Researcher: The target is an FHA domain-containing protein from unclassified Acidobacteriota, possibly just one domain of it: MVPSGAEDSTVKATSFGRNLRLPAGKRVSLYVASGPEKGRTHVCKQPLVAIGRGNVDLVLEDPQVSQSHCVVEIMGERILLRDLGSTNGTYVNGRPVREVALEHMSEFRVGDHTIVLLVSPSEAPG

The starting binder is a nanobody, numbered sequentially along its chain: QVQLQESGGGLVQAGGSLRLSCAASGGTSNIENMAWFRQAPGKAREFAAGIELSDGETDYEDSVKGRFTISRDNAKNTMYLQMNSLKPEDTAVYYCAAQQVYYNPLTGKKVENYYWGKGTQVTVSS

The two are predicted to dock like this:
Amino acid sequence: MVPSGAEDSTVKATSFGRNLRLPAGKRVSLYVASGPEKGRTHVCKQPLVAIGRGNVDLVLEDPQVSQSHCVVEIMGERILLRDLGSTNGTYVNGRPVREVALEHMSEFRVGDHTIVLLVSPSEAPG
Amino acid sequence: QVQLQESGGGLVQAGGSLRLSCAASGGTSNIENMAWFRQAPGKAREFAAGIELSDGETDYEDSVKGRFTISRDNAKNTMYLQMNSLKPEDTAVYYCAAQQVYYNPLTGKKVENYYWGKGTQVTVSS
């Protein structure tokens, strides 16, 4: 069996798969820390969260943001941010990224918005 | 732009079968991957089955493997989920999802879009 990730097709490897799942006992949220929509929190209710100006899961009203700009892919404890071919790019630490792992308190920029990934203990409803 | 419409859900006794359909319409060229996700009451939406349209490769969540079969009809832009040996734990809203991938002809940049259907209810009684 070949090592994972070394021989994958980049087009195919980013598709839907059984590893997509929210982490047990934890809540994953995207907090808009700066920009026109500062203060918004999006609690992730599925393990694939598209971000953009269009018909996506987290909608940012920002002309610098593409219709489908980037996606947060949640694979249990592993969380990836992936640019979806955006016009202006997705930035981490001032650099454009195609794909990068995120951790609690990781920041990334989309247009004029800075977004923070928050991973917190889940308090089960009811 | 791409619209997904699920059908085929309903009430069925444990041990029974259902076949779900997902019809894709509007700008459907370059759809590379399609999948079924499901959301049980009080739970997050989770991957159930996926198919890569270029080569027909499939993937399944462990609890449905061997009981569910995902397939497609290229002529009708329709994906199916055959669900056999249904259990009460399969009760959920089932969502169709699609990933469209194309390359900007001027820049060569990969562009990706994700689409969700509105869901169809499957209820399995004991």

Modeller: Every structure and every effect on binding here is a computational prediction, not a measurement.

Researcher: Good or bad for binding: Asp59Gly, in the binder's CDR2?

Modeller: Bad, and the predicted loss is large. Asp59 lies against the target's Arg18 and forms a salt bridge with it. Glycine has no side chain to offer and only grazes that arginine, so the missing charge pair is the likely cause. The starting design remains our template, the best so far.

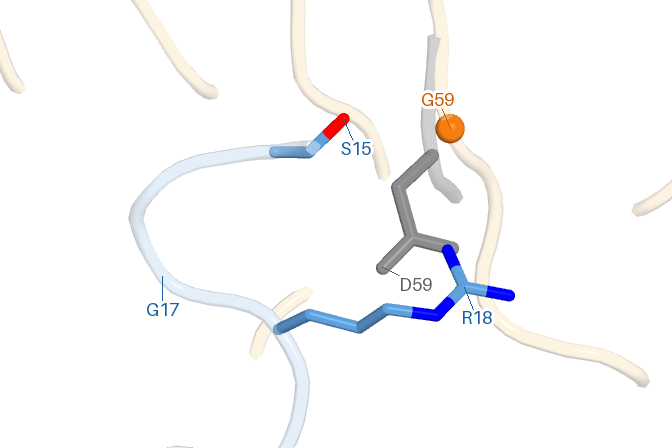
Asp59Gly near the target's Ser15, Gly17 and Arg18, with the old side chain in gray, the new in orange and target residues in blue. Only one of the repeated predictions is pictured each time, with dashes for its possible hydrogen bonds; the text goes by what most predictions agree on, which may be fewer bonds.

Researcher: Is binding lost with Ala97Phe, in CDR3?

Modeller: Yes, predicted binding declines sharply. Ala97 rests against the target's Phe16. The new ring touches both Phe16 and the target's Leu48, but the pose shifts and the binder's Ala35 comes away from Phe16. A new salt bridge from the binder's Glu57 to the target's Lys12 doesn't make up for it. I infer that the ring is too bulky for this spot, and alanine stays.

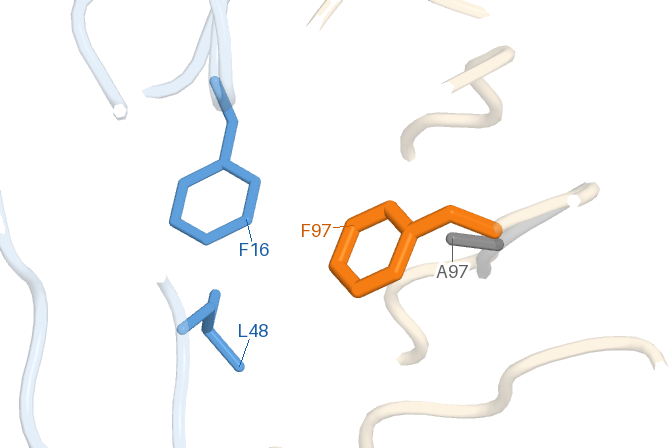
Ala97Phe with the target's Phe16 and Leu48.

Researcher: Imagine a variant that differs from the template only by Glu57Asp/Tyr115Leu. How would its affinity compare?

Modeller: Higher, by prediction. Neither Glu57 in CDR2 nor Tyr115 in CDR3 has a steady contact with the target. Afterwards, Asp57 just brushes the target's Lys12, and Leu115 its Asn55. Such faint contacts don't explain the gain, and neither swap can be credited alone. This variant becomes the template.

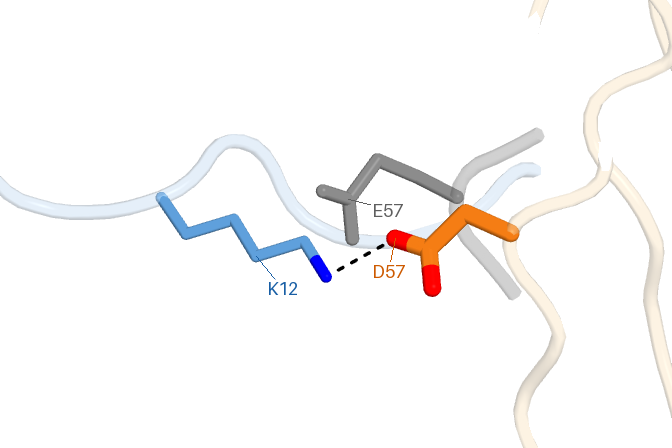
Glu57Asp with the target's Lys12.

Researcher: If you tried Asn33Ala/Val111Ser, what would you anticipate?

Modeller: A decline in predicted binding. In CDR1, Ala33 touches the target's Phe16 as Asn33 does. In CDR3, Val111 only skims the target's Leu84 and Gly85, whereas Ser111 hydrogen-bonds to the Gly85 backbone.

Elsewhere, the binder's Phe37 and Phe47 gain contact with Phe16, and its Glu52 with the target's Thr14. However, Phe37 leaves the target's Gly17, the binder's Trp116 leaves the target's Pro47, and its Asp59 loses a hydrogen bond to the target's Ser15. I can't assign the decline to either swap, but a new hydrogen bond evidently doesn't guarantee a better design. Neither is kept.

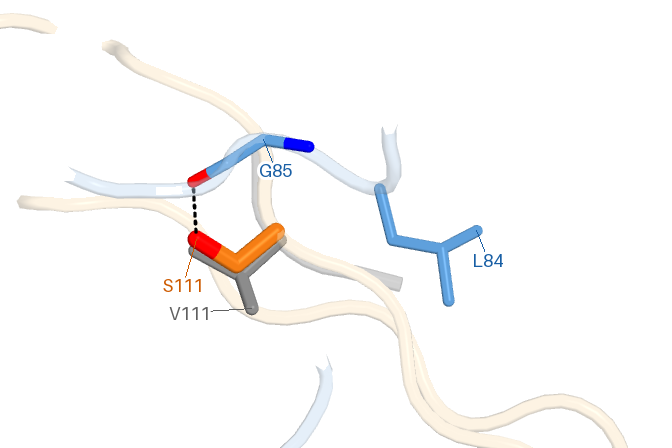
Val111Ser with the target's Leu84 and Gly85.

Researcher: Gln99His, in CDR3: good or bad?

Modeller: Good, according to the prediction. Both side chains sit against the target's Phe16, though histidine's flat ring may suit an aromatic neighbour better. The framework also resettles. The binder's Phe37 trades the target's Gly17 and Leu20 for Phe16 and Pro47, and its Arg45 makes a backbone-to-backbone hydrogen bond with the target's Lys45. The binder's Asp59 loses its bond to the target's Ser15, so the benefit may lie in the overall seating. His99 joins the template.

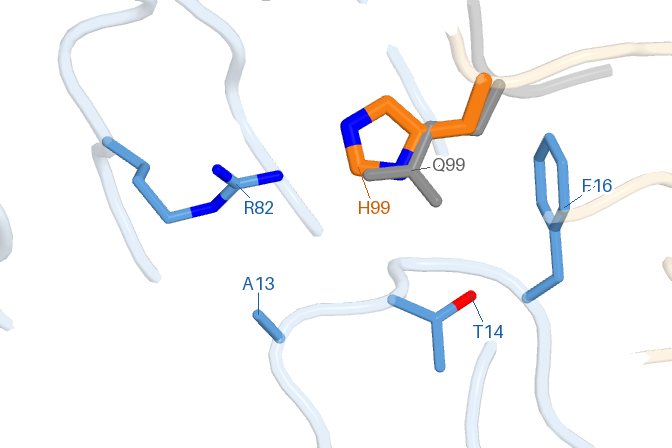
Gln99His with the target's Ala13, Thr14, Phe16 and Arg82.

Researcher: Does Val111Lys cost us binding?

Modeller: No, binding is predicted to improve. Valine hardly reaches the target's Leu84 and Gly85, while lysine lies against Gly85, plausibly using the long hydrocarbon stretch of its side chain. An unfavorable approach between like charges, the binder's Lys65 and the target's Arg18, also disappears. Either change could contribute. Lys111 is carried forward.

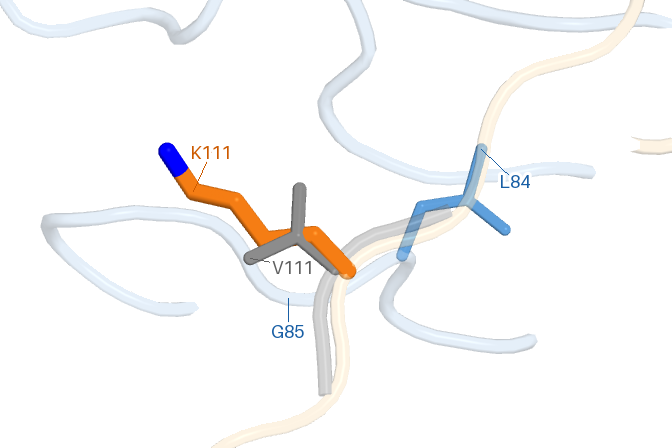
Val111Lys with the target's Leu84 and Gly85.

Researcher: Suppose the only difference from the template is Asp57Glu/Lys110Trp. How does affinity compare?

Modeller: Predicted affinity is roughly unchanged. Binder position 57 has no steady contact with either acid. In CDR3, Lys110 only grazes the target's Thr14, Leu84 and Gly85, while tryptophan settles against its Leu84, Gly85 and Arg98. But the binder's Lys111 then loses Gly85, so one contact may simply replace another. The template stays as it is.

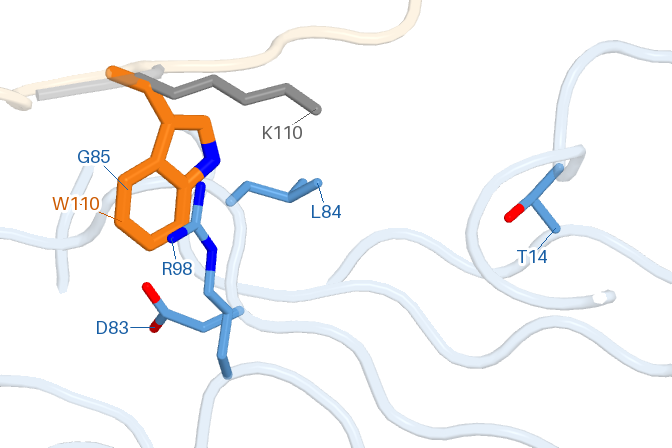
Lys110Trp with the target's Thr14, Leu84, Gly85 and Arg98.

Researcher: What would you expect from Asn113Thr/Tyr114Trp, both in CDR3?

Modeller: A steep decline in predicted binding. In the template, Asn113 touches and hydrogen-bonds to the target's Ser68. Tyr114 nestles among the target's Phe16, Leu48, Val71 and Leu84, and hydrogen-bonds to its Glu73 and Arg82. The variant has no reliable bound arrangement, so I can't describe new contacts or divide the blame. We keep both original residues.

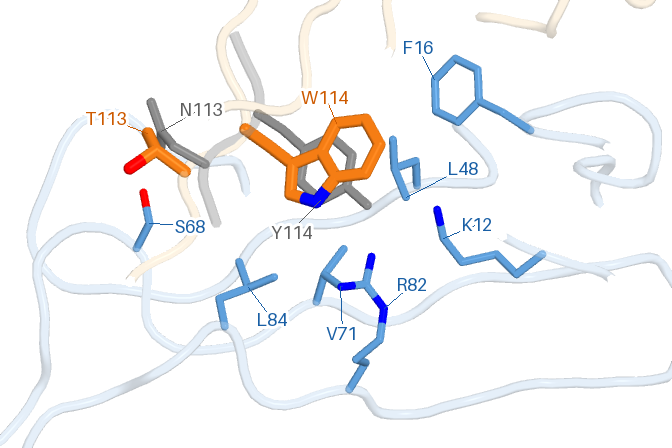
Asn113Thr/Tyr114Trp with the target's Phe16, Leu48, Ser68, Val71, Arg82 and Leu84.

Researcher: Is Tyr114Lys good or bad for binding?

Modeller: Very bad, as modelled. Tyrosine offers a ring to the target's hydrophobic patch and a hydroxyl to the polar residues beside it. Lysine could in principle pair with the target's Glu73, but it has no ring and would bring a positive charge near the target's Arg82. That is inference, since the variant can't be placed on the target with confidence. Tyr114 stays.

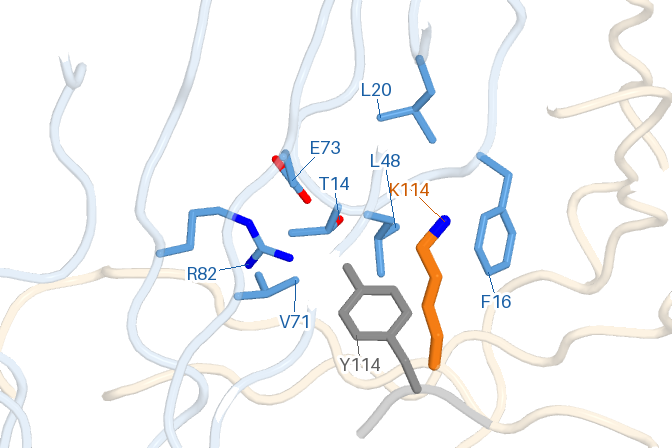
Tyr114Lys laid onto the earlier design's pose, with the target's Phe16, Leu48, Val71, Glu73 and Arg82.

Researcher: Is binding lost with His99Met/Tyr114Arg?

Modeller: Yes, the prediction falls a long way. In the template, His99 touches the target's Thr14 and Phe16 and hydrogen-bonds to the Thr14 backbone, a bond methionine's side chain is poorly suited to make. Arginine, like lysine, replaces the ring of Tyr114 with a flexible, positive side chain. No trustworthy pose emerges. I suspect position 114, given the lysine result, but methionine's share is unknown. Neither swap is kept.

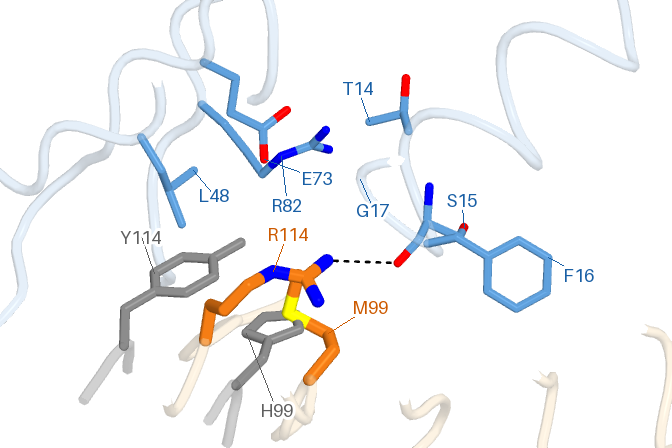
His99Met/Tyr114Arg with the target's Thr14, Phe16, Leu48, Glu73 and Arg82.

Researcher: Picture the template with Tyr114Trp alone. Where does its affinity stand?

Modeller: Far lower, by prediction. Tryptophan still contacts the target's Phe16, Leu48, Val71 and Leu84, but the hydrogen bonds to its Glu73 and Arg82 are gone. The binder's Arg45 also loses its backbone bond to the target's Lys45. So an aromatic ring is apparently not enough: the site seems to need tyrosine's shape and hydroxyl together. The template is unchanged.

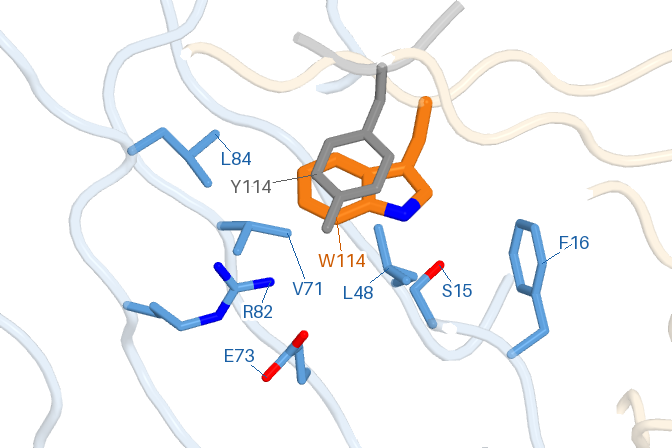
Tyr114Trp with the target's Phe16, Leu48, Val71, Glu73, Arg82 and Leu84.

Researcher: If you tried Asp57Ser/Glu112Tyr, what would you anticipate?

Modeller: A large drop in computed binding. Binder position 57 makes no lasting contact before or after. Glu112, in CDR3, forms a salt bridge with the target's Arg82, lies against its Leu84, and uses its own backbone to hydrogen-bond to the target's Ser68 and Leu84. Tyrosine keeps the backbone bonds and the Leu84 contact and adds the target's Ala13, but loses the salt bridge. That is the likelier cause, though this pair can't establish it. Both swaps are dropped.

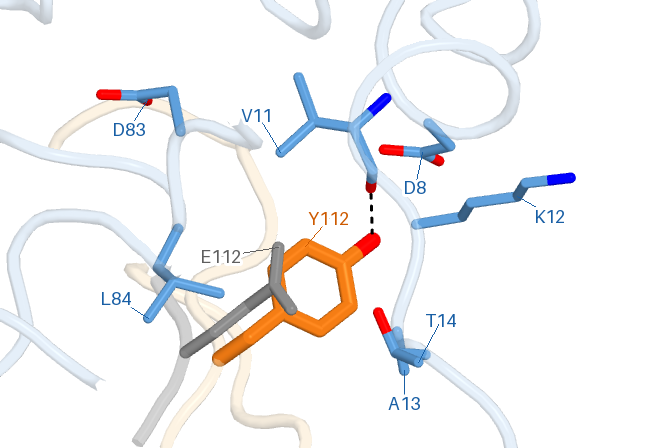
Glu112Tyr with the target's Ala13, Thr14, Asp83 and Leu84.

Researcher: Good or bad: Asp59Tyr/Tyr114Arg?

Modeller: Bad, by a wide predicted margin. The template's Asp59 holds the target's Arg18 through a salt bridge, close contact and a hydrogen bond to its backbone. This variant removes that acid along with Tyr114 and its fit to the hydrophobic patch. No dependable pose results. Other replacements at each position fare badly alone, so either swap could be enough, and we take neither.

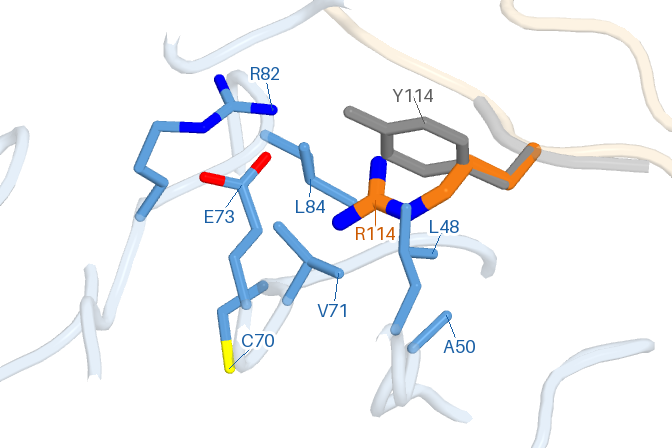
Tyr114Arg laid onto the earlier design's pose, with the target's Leu48, Val71, Glu73, Arg82 and Leu84.

Researcher: Do we lose binding with Glu52Thr, in CDR2?

Modeller: No, it's predicted to be preserved. Glu52 only brushes the target's Ser15, and threonine has no steady contact at all. This acid has no salt bridge to the target to give up, which probably explains the tolerance. With nothing gained, the template keeps Glu52.

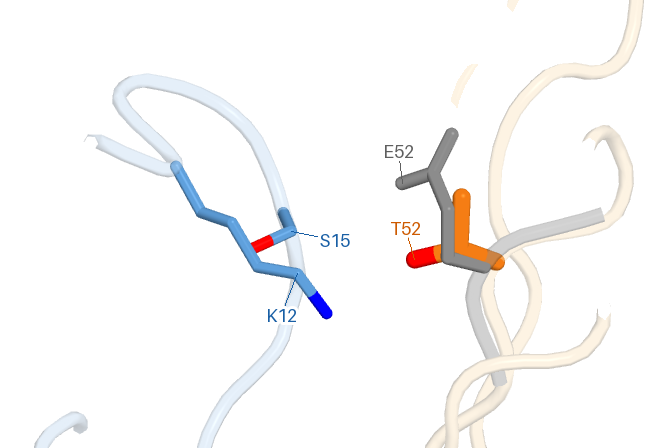
Glu52Thr with the target's Lys12 and Ser15.

Researcher: Imagine changing only Ala97Val. How would affinity compare with the template?

Modeller: Lower, as predicted. Valine touches the target's Phe16 just as alanine does, and the binder's Trp116 gains contact with the target's Leu48, so the contacts alone don't explain it. Taken with the larger loss for phenylalanine, it suggests that space beside Phe16 is tight even for a small branched side chain. Ala97 stays.

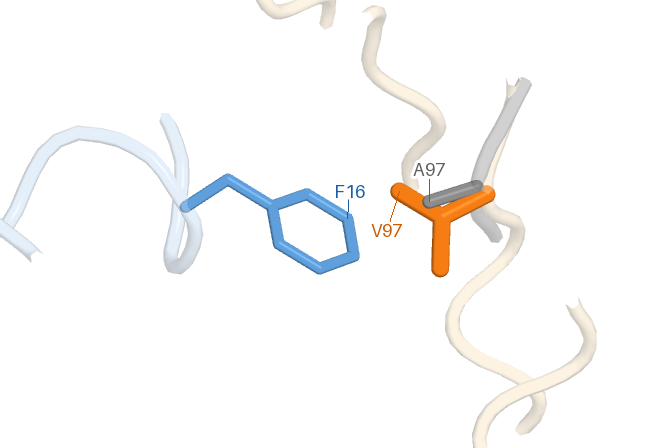
Ala97Val with the target's Phe16.

Researcher: And what would you expect from Glu112Ile?

Modeller: A large predicted decline. Like tyrosine at this position, isoleucine touches the target's Ala13 and Leu84 and keeps the backbone hydrogen bonds to its Ser68 and Leu84. Again the salt bridge to the target's Arg82 is missing, and here the binder's Tyr114 also loses its bond to that arginine. With no second swap involved, this strengthens the inference that the negative charge matters, perhaps partly by holding Arg82 in place. Glu112 stays.

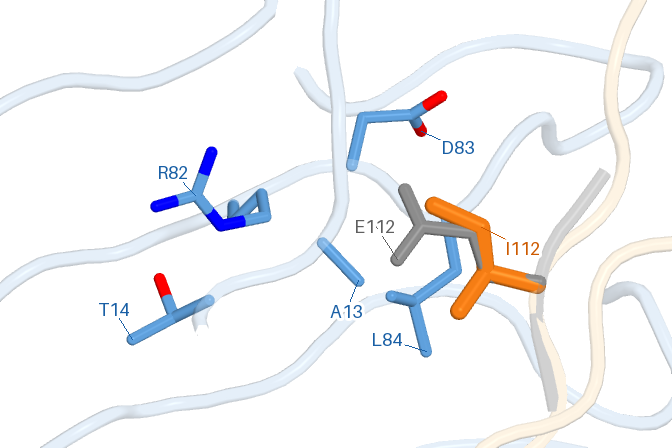
Glu112Ile with the target's Ala13, Arg82 and Leu84.

Researcher: Which design is best overall?

Modeller: The one carrying Glu57Asp/Gln99His/Val111Lys/Tyr115Leu. It is predicted to bind far better than the start, with a confidently modelled interface: QVQLQESGGGLVQAGGSLRLSCAASGGTSNIENMAWFRQAPGKAREFAAGIELSDGDTDYEDSVKGRFTISRDNAKNTMYLQMNSLKPEDTAVYYCAAHQVYYNPLTGKKKENYLWGKGTQVTVSS

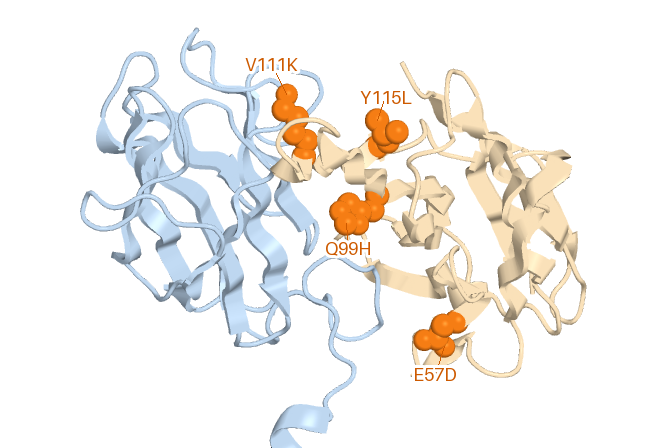
The whole final complex, with the target in pale blue, the binder in pale orange and the side chains that differ from the start as orange spheres.

Researcher: What does this target want from a binder?

Modeller: The predictions favor a close fit around the target's Phe16, which meets the binder's Asn33, Ala35, Phe37, Phe47, Ala97, His99 and Tyr114. Binder position 97 does best small, and 99 prefers histidine to glutamine. Position 114 calls for tyrosine, with its ring on the target's hydrophobic patch and its hydroxyl toward Glu73 and Arg82.

They also favor acids at binder positions 59 and 112, paired with the target's Arg18 and Arg82, and lysine over valine at 111, beside the target's Gly85. Binder positions 52, 57 and 110 look more forgiving, though the last two only change alongside other swaps.

What they disfavor is bulk at binder position 97, tryptophan or a positive side chain at 114, and giving up either salt bridge, even for extra hydrophobic contact.